The target is an ImmA/IrrE family metallo-endopeptidase from Nocardioides.

Target sequence: MEINPWRRLRELAHVTLLWHDGGSMGHTSHRFQAISLRRGMTWAERRCTVQHELLHLERGWQPLGLRAKDEELVRRETSRLMLPSIETVGEAIAWSHSIEEAADELGVDVYVLRKRLRHLHPAERHYLSRRLTDD

Starting nanobody, numbered sequentially along the chain: EVQLVESGGGVVQPGGSLRLSCVASRIDSDLRNMAWYRQTPGNQRDWLATIVFWVLILYADSVKGRFTVSRDNAKNTVYLQMNSLRPEDTALYYCRDLKTKYWGQGTLVTVSS

The predicted pose of the binder on its target:
């Protein structure tokens, strides 16, 4: 099933959606149960950012000493949720001339694609090594 | 016509190190998607490492931890740093541009006592 962060956000009646200019792509306020998204993002960037902020809401408030670790965990999980098929990722990489082009083909932003590629299971690494050299 | 030029090969003792270079001499190859291979007489070319947009670098189990790929951003040059060399690493080493499928001419590495 293709992931749909906008549908998930709609299902959370208690969550407020806000918009901001400049700065980070997204923010989560646990106190106010709100997600704020930066204006001017591409469709793919908004999709990925909504999923990222939804994960922050689901994980709950984190103490200051754990926020960097929490952010890393959320980025990794976002990349896995948005790009579940290594076969689909492999095809996009094989036919694209740049990581930007591959991200566009996959419907994600470049940060999500990079994160996915940096956190592969061993079977996925084996698959990519064969797909990219045996073609 | 695209040309890839390997260099840096030579003779080294076991346990030694060498750094190989791969330079793309034509505008159609930027080495963001490339692989290193090696070949011994009478055998097929063995895959060693693959570079994917410089985000992901994959290594064959036989060289993992001993070989490292790097680049010079100011030059169209990719490096293969080979450490803890063994006699079985003796081979002709090639780089390959994975988008154009072109091979370099190879550079010979000999590891012997």
């Amino acid at each position: 099933m293709e992931i749909n962060p906008w549908r998930r956000l709609r299902e959370l009646a208690h969550v407020t959606l806000l918009w901001h200019d400049g700065g980070s792509m997204g923010h989560t306020s646990h106190r106010f149960q709100a997600i704020s998204l930066r204006r001017g993002m591409t469709w793919a960037e908004r999709r990925c950012t909504v999923q990222h902020e939804l994960l922050h809401l689901e994980r709950g408030w984190q103490p200051l000493g754990l926020r960097a670790k929490d952010e890393e965990l959320v980025r990794r999980e976002t990349s896995r949720l948005m790009l579940p098929s290594i076969e689909t990722v492999g095809e996009a990489i094989a036919w694209s001339h740049s990581i930007e082009e591959a991200a566009d083909e996959l419907g994600v932003d470049v940060y999500v694609l990079r994160k996915r590629l940096r956190h592969l299971h061993p079977a996925e690494r084996h698959y990519l090594s064969r797909r990219l050299t045996d073609d | 016509e695209v040309q890839l030029v390997e260099s840096g090969g030579g003779v080294v003792q076991p346990g030694g190190s060498l750094r190989l270079s791969c330079v793309a001499s034509r505008i159609d190859s930027d080495l963001r998607n490339m692989a290193w291979y090696r070949q011994t007489p009478g055998n097929q070319r063995d895959w060693l490492a693959t570079i994917v947009f410089w985000v992901l670098i994959l290594y064959a189990d036989s060289v993992k931890g001993r070989f490292t790929v790097s680049r010079d951003n100011a030059k169209n040059t990719v490096y293969l740093q080979m450490n803890s060399l063994r006699p079985e690493d003796t081979a002709l080493y090639y780089c390959r541009d994975l988008k154009t499928k072109y091979w370099g001419q190879g550079t010979l590495v000999t590891v012997s006592s």

All structures and binding outcomes here are computed predictions, and none comes from an experiment.

## Positions 32 and 53

What does Arg32→Gln + Phe53→His do in the binder's CDR1 and CDR2 loops? Predicted affinity hardly changes, so the starting design remains the reference.

Gln32 loses arginine's hydrogen bond to the target's His97 backbone. His53 keeps a ring against target Ser98 and Ile99 and hydrogen-bonds to the Ile93 backbone. Gains and losses may cancel.

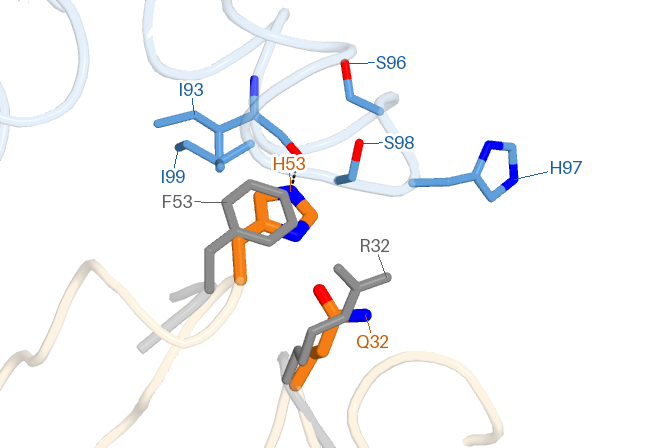
Arg32→Gln + Phe53→His, with old side chains in gray, new ones in orange and target Ile93 and Ser96 through Ile99 in blue. Throughout, dashed lines are the polar contacts of just the one model drawn; the discussion ignores those that don't recur across predictions.

## Positions 53 and 98

How does the binder fare with Phe53→Leu + Leu98→Trp? The pair is predicted to destabilize the complex and is dropped.

Leu53 reaches the same target residues as phenylalanine, and Trp98 in CDR3 meets target Leu132 more fully. However, binder Val55 and Leu56 lose touch with target Arg118 and Leu120, respectively, suggesting a poorer CDR2 fit.

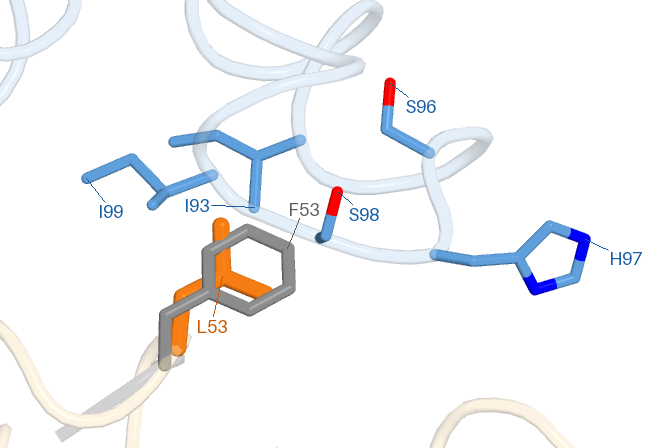
Phe53→Leu beside target Ile93, Ser98 and Ile99.

## Positions 52 and 57

What follows from Val52→Ile + Ile57→Met, both in CDR2? Predicted affinity increases, and this mutant becomes the reference.

Ile52 stays against target Leu132 but leaves Ile93. Met57 hydrogen-bonds to target Arg125, which isoleucine only grazed, and binder Thr50 gains a hydrogen bond to target Thr133. Because Met57 bonds through its backbone, the benefit may come from how the loop sits.

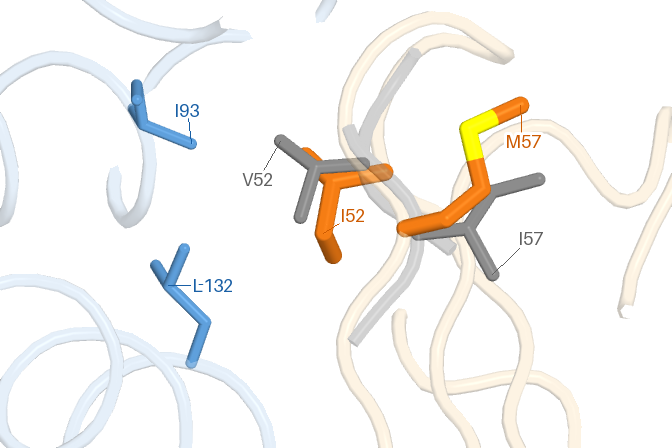
Val52→Ile + Ile57→Met with target Ile93 and Leu132.

## Positions 33 and 99

What happens with Asn33→Val + Lys99→Phe, in CDR1 and CDR3? Predicted affinity decreases sharply, and the reference stands.

Phe99 trades lysine's hydrogen bond to the target's Ser96 backbone for contact along Trp95, Ser96 and His97. Val33 merely brushes target Ile93. Binder Trp47 loses target Ser129, and the Thr50 hydrogen bond disappears. This mutant alone cannot show which mutation is responsible.

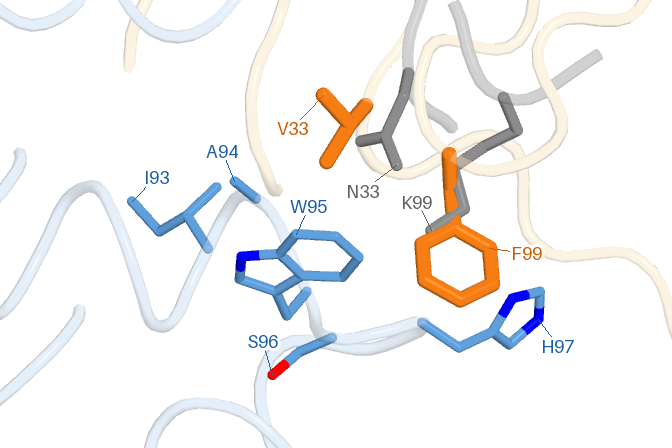
Asn33→Val + Lys99→Phe near target Ile93 through His97.

## Positions 31 and 99

How does Leu31→Asp + Lys99→Phe compare with the reference? Predicted affinity is about level, so neither mutation is adopted.

Phe99 again lies along target Trp95 through His97. In CDR1, Asp31 meets target Ser98 and hydrogen-bonds to the Ile99 backbone, but its negative charge sits near that of Glu100. Since Phe99 is tolerated here, suspicion for the previous loss shifts toward Val33.

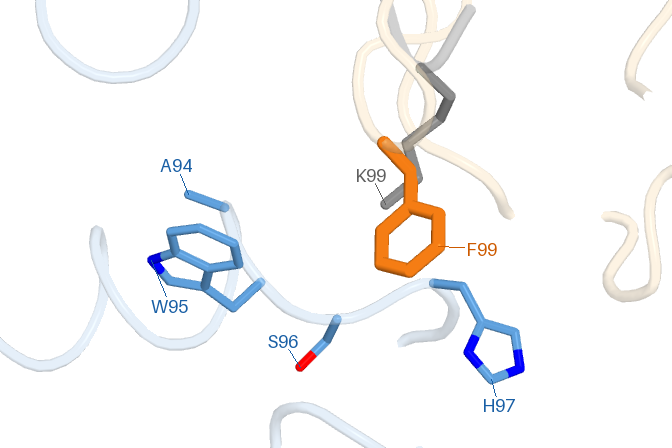
Lys99→Phe beside target Ala94 through His97.

## Positions 31 and 33

What if the binder carries Leu31→Asp + Asn33→Val? The combination is predicted to destabilize the complex and is set aside.

Asp31 touches target Ser98, while position 33 has no lasting contact before or after. Binder Asp30 gains a salt bridge to target Arg114 but also nears the like-charged Glu100. These mixed changes do not clearly explain the loss, though Val33 is again present.

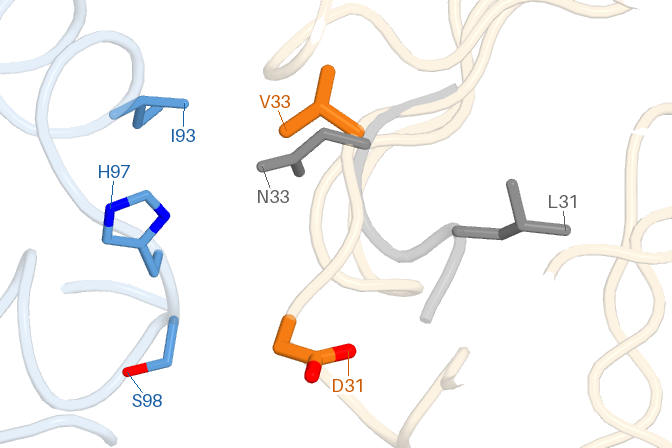
Leu31→Asp + Asn33→Val near target Ile93, His97 and Ser98, with the old binder overlaid on the new pose.

## Positions 54 and 99

Where does Trp54→Gly + Lys99→Phe lead? It is predicted to stabilize the complex, and both mutations join the reference.

Phe99 again gives up the backbone bond to spread its ring along target Trp95, Ser96 and His97. Binder Tyr37 gains a hydrogen bond to the target's Thr133 backbone, and Ile52 regains target Ile93. Neither residue at position 54 holds a target contact. Glycine may let CDR2 settle more comfortably, though its effect is not isolated.

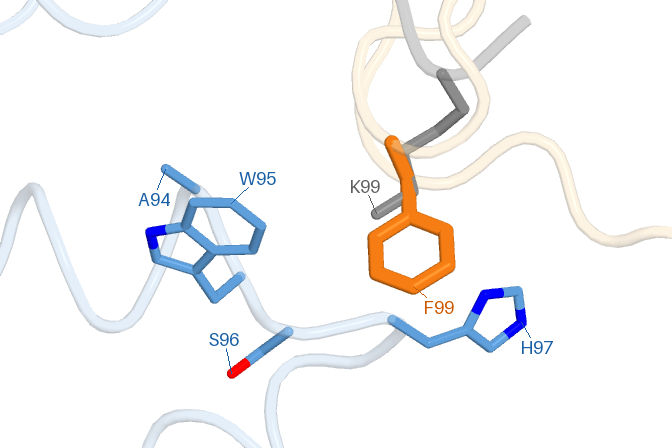
Lys99→Phe with target Ala94, Trp95, Ser96 and His97.

## Positions 28 and 33

What comes of Asp28→Ile + Asn33→Val in CDR1? Predicted affinity decreases steeply, leaving the reference in place.

Position 28 makes no stable contact either way, and Val33 loses only a faint touch on target Ser96, too little to explain the drop. Still, Val33 has now fared poorly with different partners, so asparagine may support the binder's own loop shape.

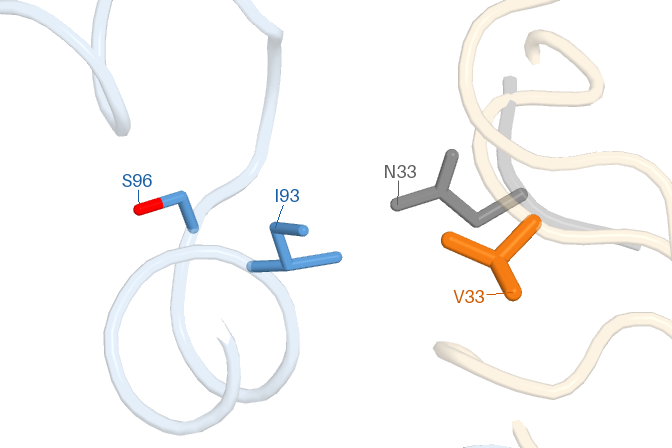
Asn33→Val near target Ile93 and Ser96.

## Positions 31 and 32

How does the complex respond to Leu31→Asp + Arg32→Ser? Its predicted stability is essentially unchanged, and the reference stays.

Ser32 gives up arginine's contact with target Ser98, and Asp31 sits near target Glu100, while binder Val55 picks up target Leu117. Together with the earlier glutamine mutant, this suggests that Arg32 is dispensable.

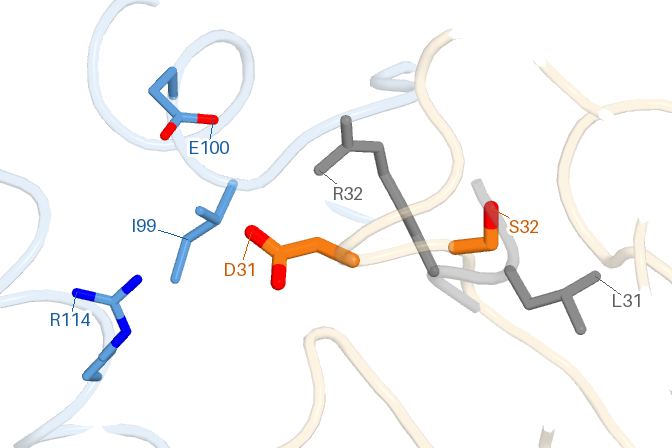
Leu31→Asp + Arg32→Ser near target Ile99, Glu100 and Arg114, with the old binder overlaid on the new pose.

## Positions 31 and 101

What is the effect of Leu31→Asp + Lys101→Gly? Predicted affinity holds roughly steady, and the mutant is not kept.

Lys101 in CDR3 has no persistent target partner in the reference, so glycine probably removes little. Asp31 again approaches target Glu100, and binder Arg32 slips off target Ser98, with no evident net cost.

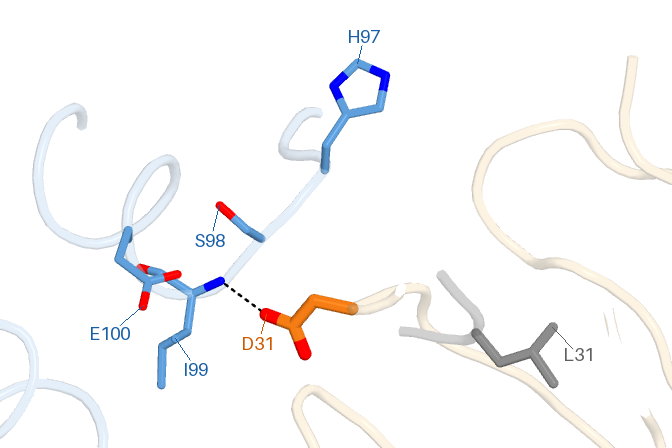
Leu31→Asp near target His97 through Glu100, with the old binder overlaid on the new pose.

## Positions 57 and 98

What does Met57→Asn + Leu98→Ala bring? Predicted affinity decreases, so both mutations are discarded.

Asn57 preserves the backbone bond to target Arg125, while Ala98 loses a light touch on target Leu132. Binder Tyr37 loses its bond to target Thr133, and Ile52 leaves target Ile93. The larger hydrophobic side chains may help position other interface residues.

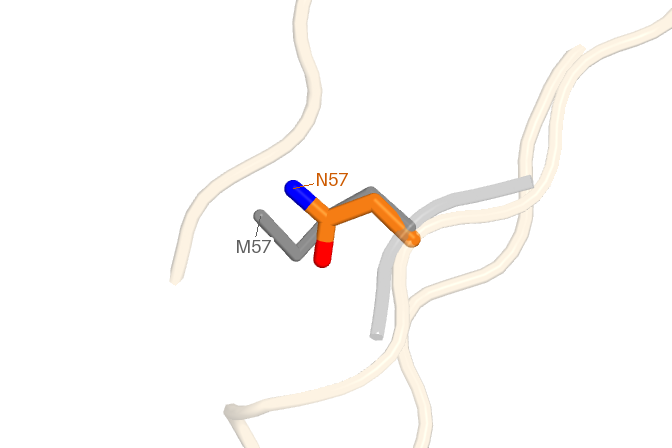
Met57→Asn, with no target residue near enough to draw.

## Positions 53 and 99

How does Phe53→Thr + Phe99→Tyr turn out? It is predicted to destabilize the complex strongly, and the reference keeps both phenylalanines.

Phe53 spans target Ile93, Ser98, Ile99 and Ala102, a largely nonpolar patch of which the small, polar threonine reaches only Ile99. Binder Tyr99, with its added hydroxyl, loses target Trp95. Reduced hydrophobic contact at either site could account for the result.

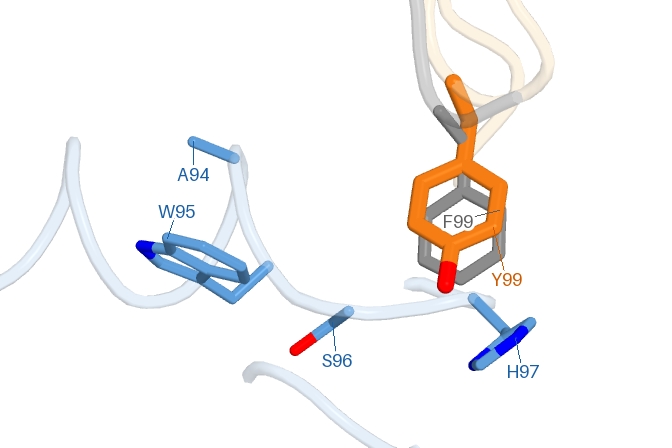
Phe99→Tyr beside target Ala94 through His97.

## Positions 53 and 98 again

What about Phe53→Val + Leu98→Met? Predicted affinity decreases greatly, and the reference is retained.

Val53 makes no lasting target contact, and Met98 only skims target Leu132 and Thr133. Binder Ile52 and Leu56 also lose target Ile93 and Leu117, respectively. Hydrophobicity alone seems insufficient at position 53, where a ring's reach and shape probably matter.

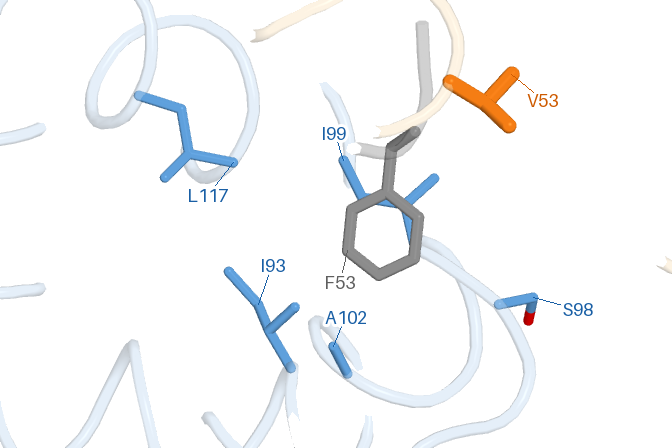
Phe53→Val with target Ile93, Ser98, Ile99, Ala102 and Leu117.

## Positions 56 and 57

What happens when CDR2 takes Leu56→Val + Met57→Glu? The mutations are predicted to destabilize the complex severely and are left behind.

The shorter Val56 retains target Leu117 but misses Leu120. Glutamate might seem a natural partner for target Arg125, yet Glu57 forms no salt bridge and loses the backbone bond. Binder Tyr37 loses its hydrogen bond too, and new CDR3 contacts with target Leu132 and Asp134 apparently cannot compensate.

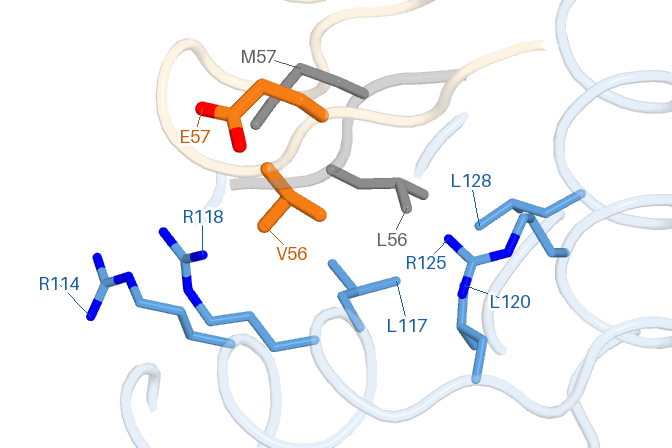
Leu56→Val + Met57→Glu among target Leu117, Leu120, Arg125 and Leu128.

## Positions 31 and 34

What results from Leu31→Asp + Met34→Ile in CDR1? Predicted affinity increases, making this mutant the reference.

Asp31 rests against target Ile99 despite nearby Glu100, and binder Val55 gains target Leu117. Position 34 has no steady contact with either side chain. Since earlier Asp31 mutants bring no gain, Ile34 may help from within the binder, but it is never tested alone.

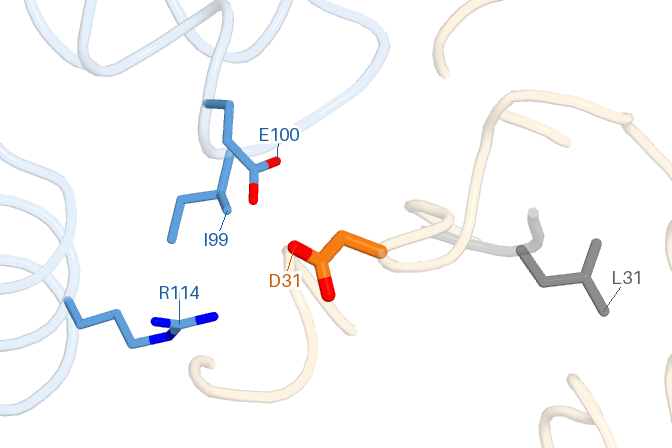
Leu31→Asp near target Ile99, Glu100 and Arg114, with the old binder overlaid on the new pose.

## What the target asks of a binder

The best design carries Leu31→Asp + Met34→Ile + Val52→Ile + Trp54→Gly + Ile57→Met + Lys99→Phe. Its predicted affinity is far above the start's, and its interface is modelled with confidence.

Final sequence: EVQLVESGGGVVQPGGSLRLSCVASRIDSDDRNIAWYRQTPGNQRDWLATIIFGVLMLYADSVKGRFTVSRDNAKNTVYLQMNSLRPEDTALYYCRDLFTKYWGQGTLVTVSS

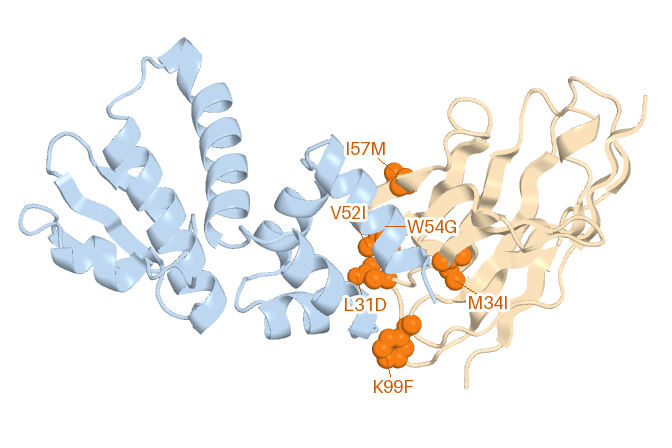
The final complex, with the target pale blue, the binder pale orange and side chains that differ from the start as orange spheres.

The predictions favor a hydrophobic CDR2 face. Binder position 53 appears to need a ring, with phenylalanine covering the patch around target Ile93 and Ile99. Aliphatic side chains surround it: Ile52 bridges target Ile93 and Leu132, Val55 and Leu56 gather around target Leu117, and Leu58 lies against target Arg125, Leu128 and Ser129. In CDR3, Phe99 suits target Trp95 through His97, at least alongside binder Gly54.

The favored model also sets framework Trp47 against target Ser129 and Thr133. Its polar links run from the Met57 backbone to target Arg125, from Tyr37 to the target's Thr133 backbone, and from binder Arg96 to target Asp135 as a salt bridge.

Binder positions 32 and 101 look tolerant. The predictions argue against valine at 33, non-aromatic residues at 53, and shorter or more polar replacements at 56 and 57, although each warning is inferred from paired mutations.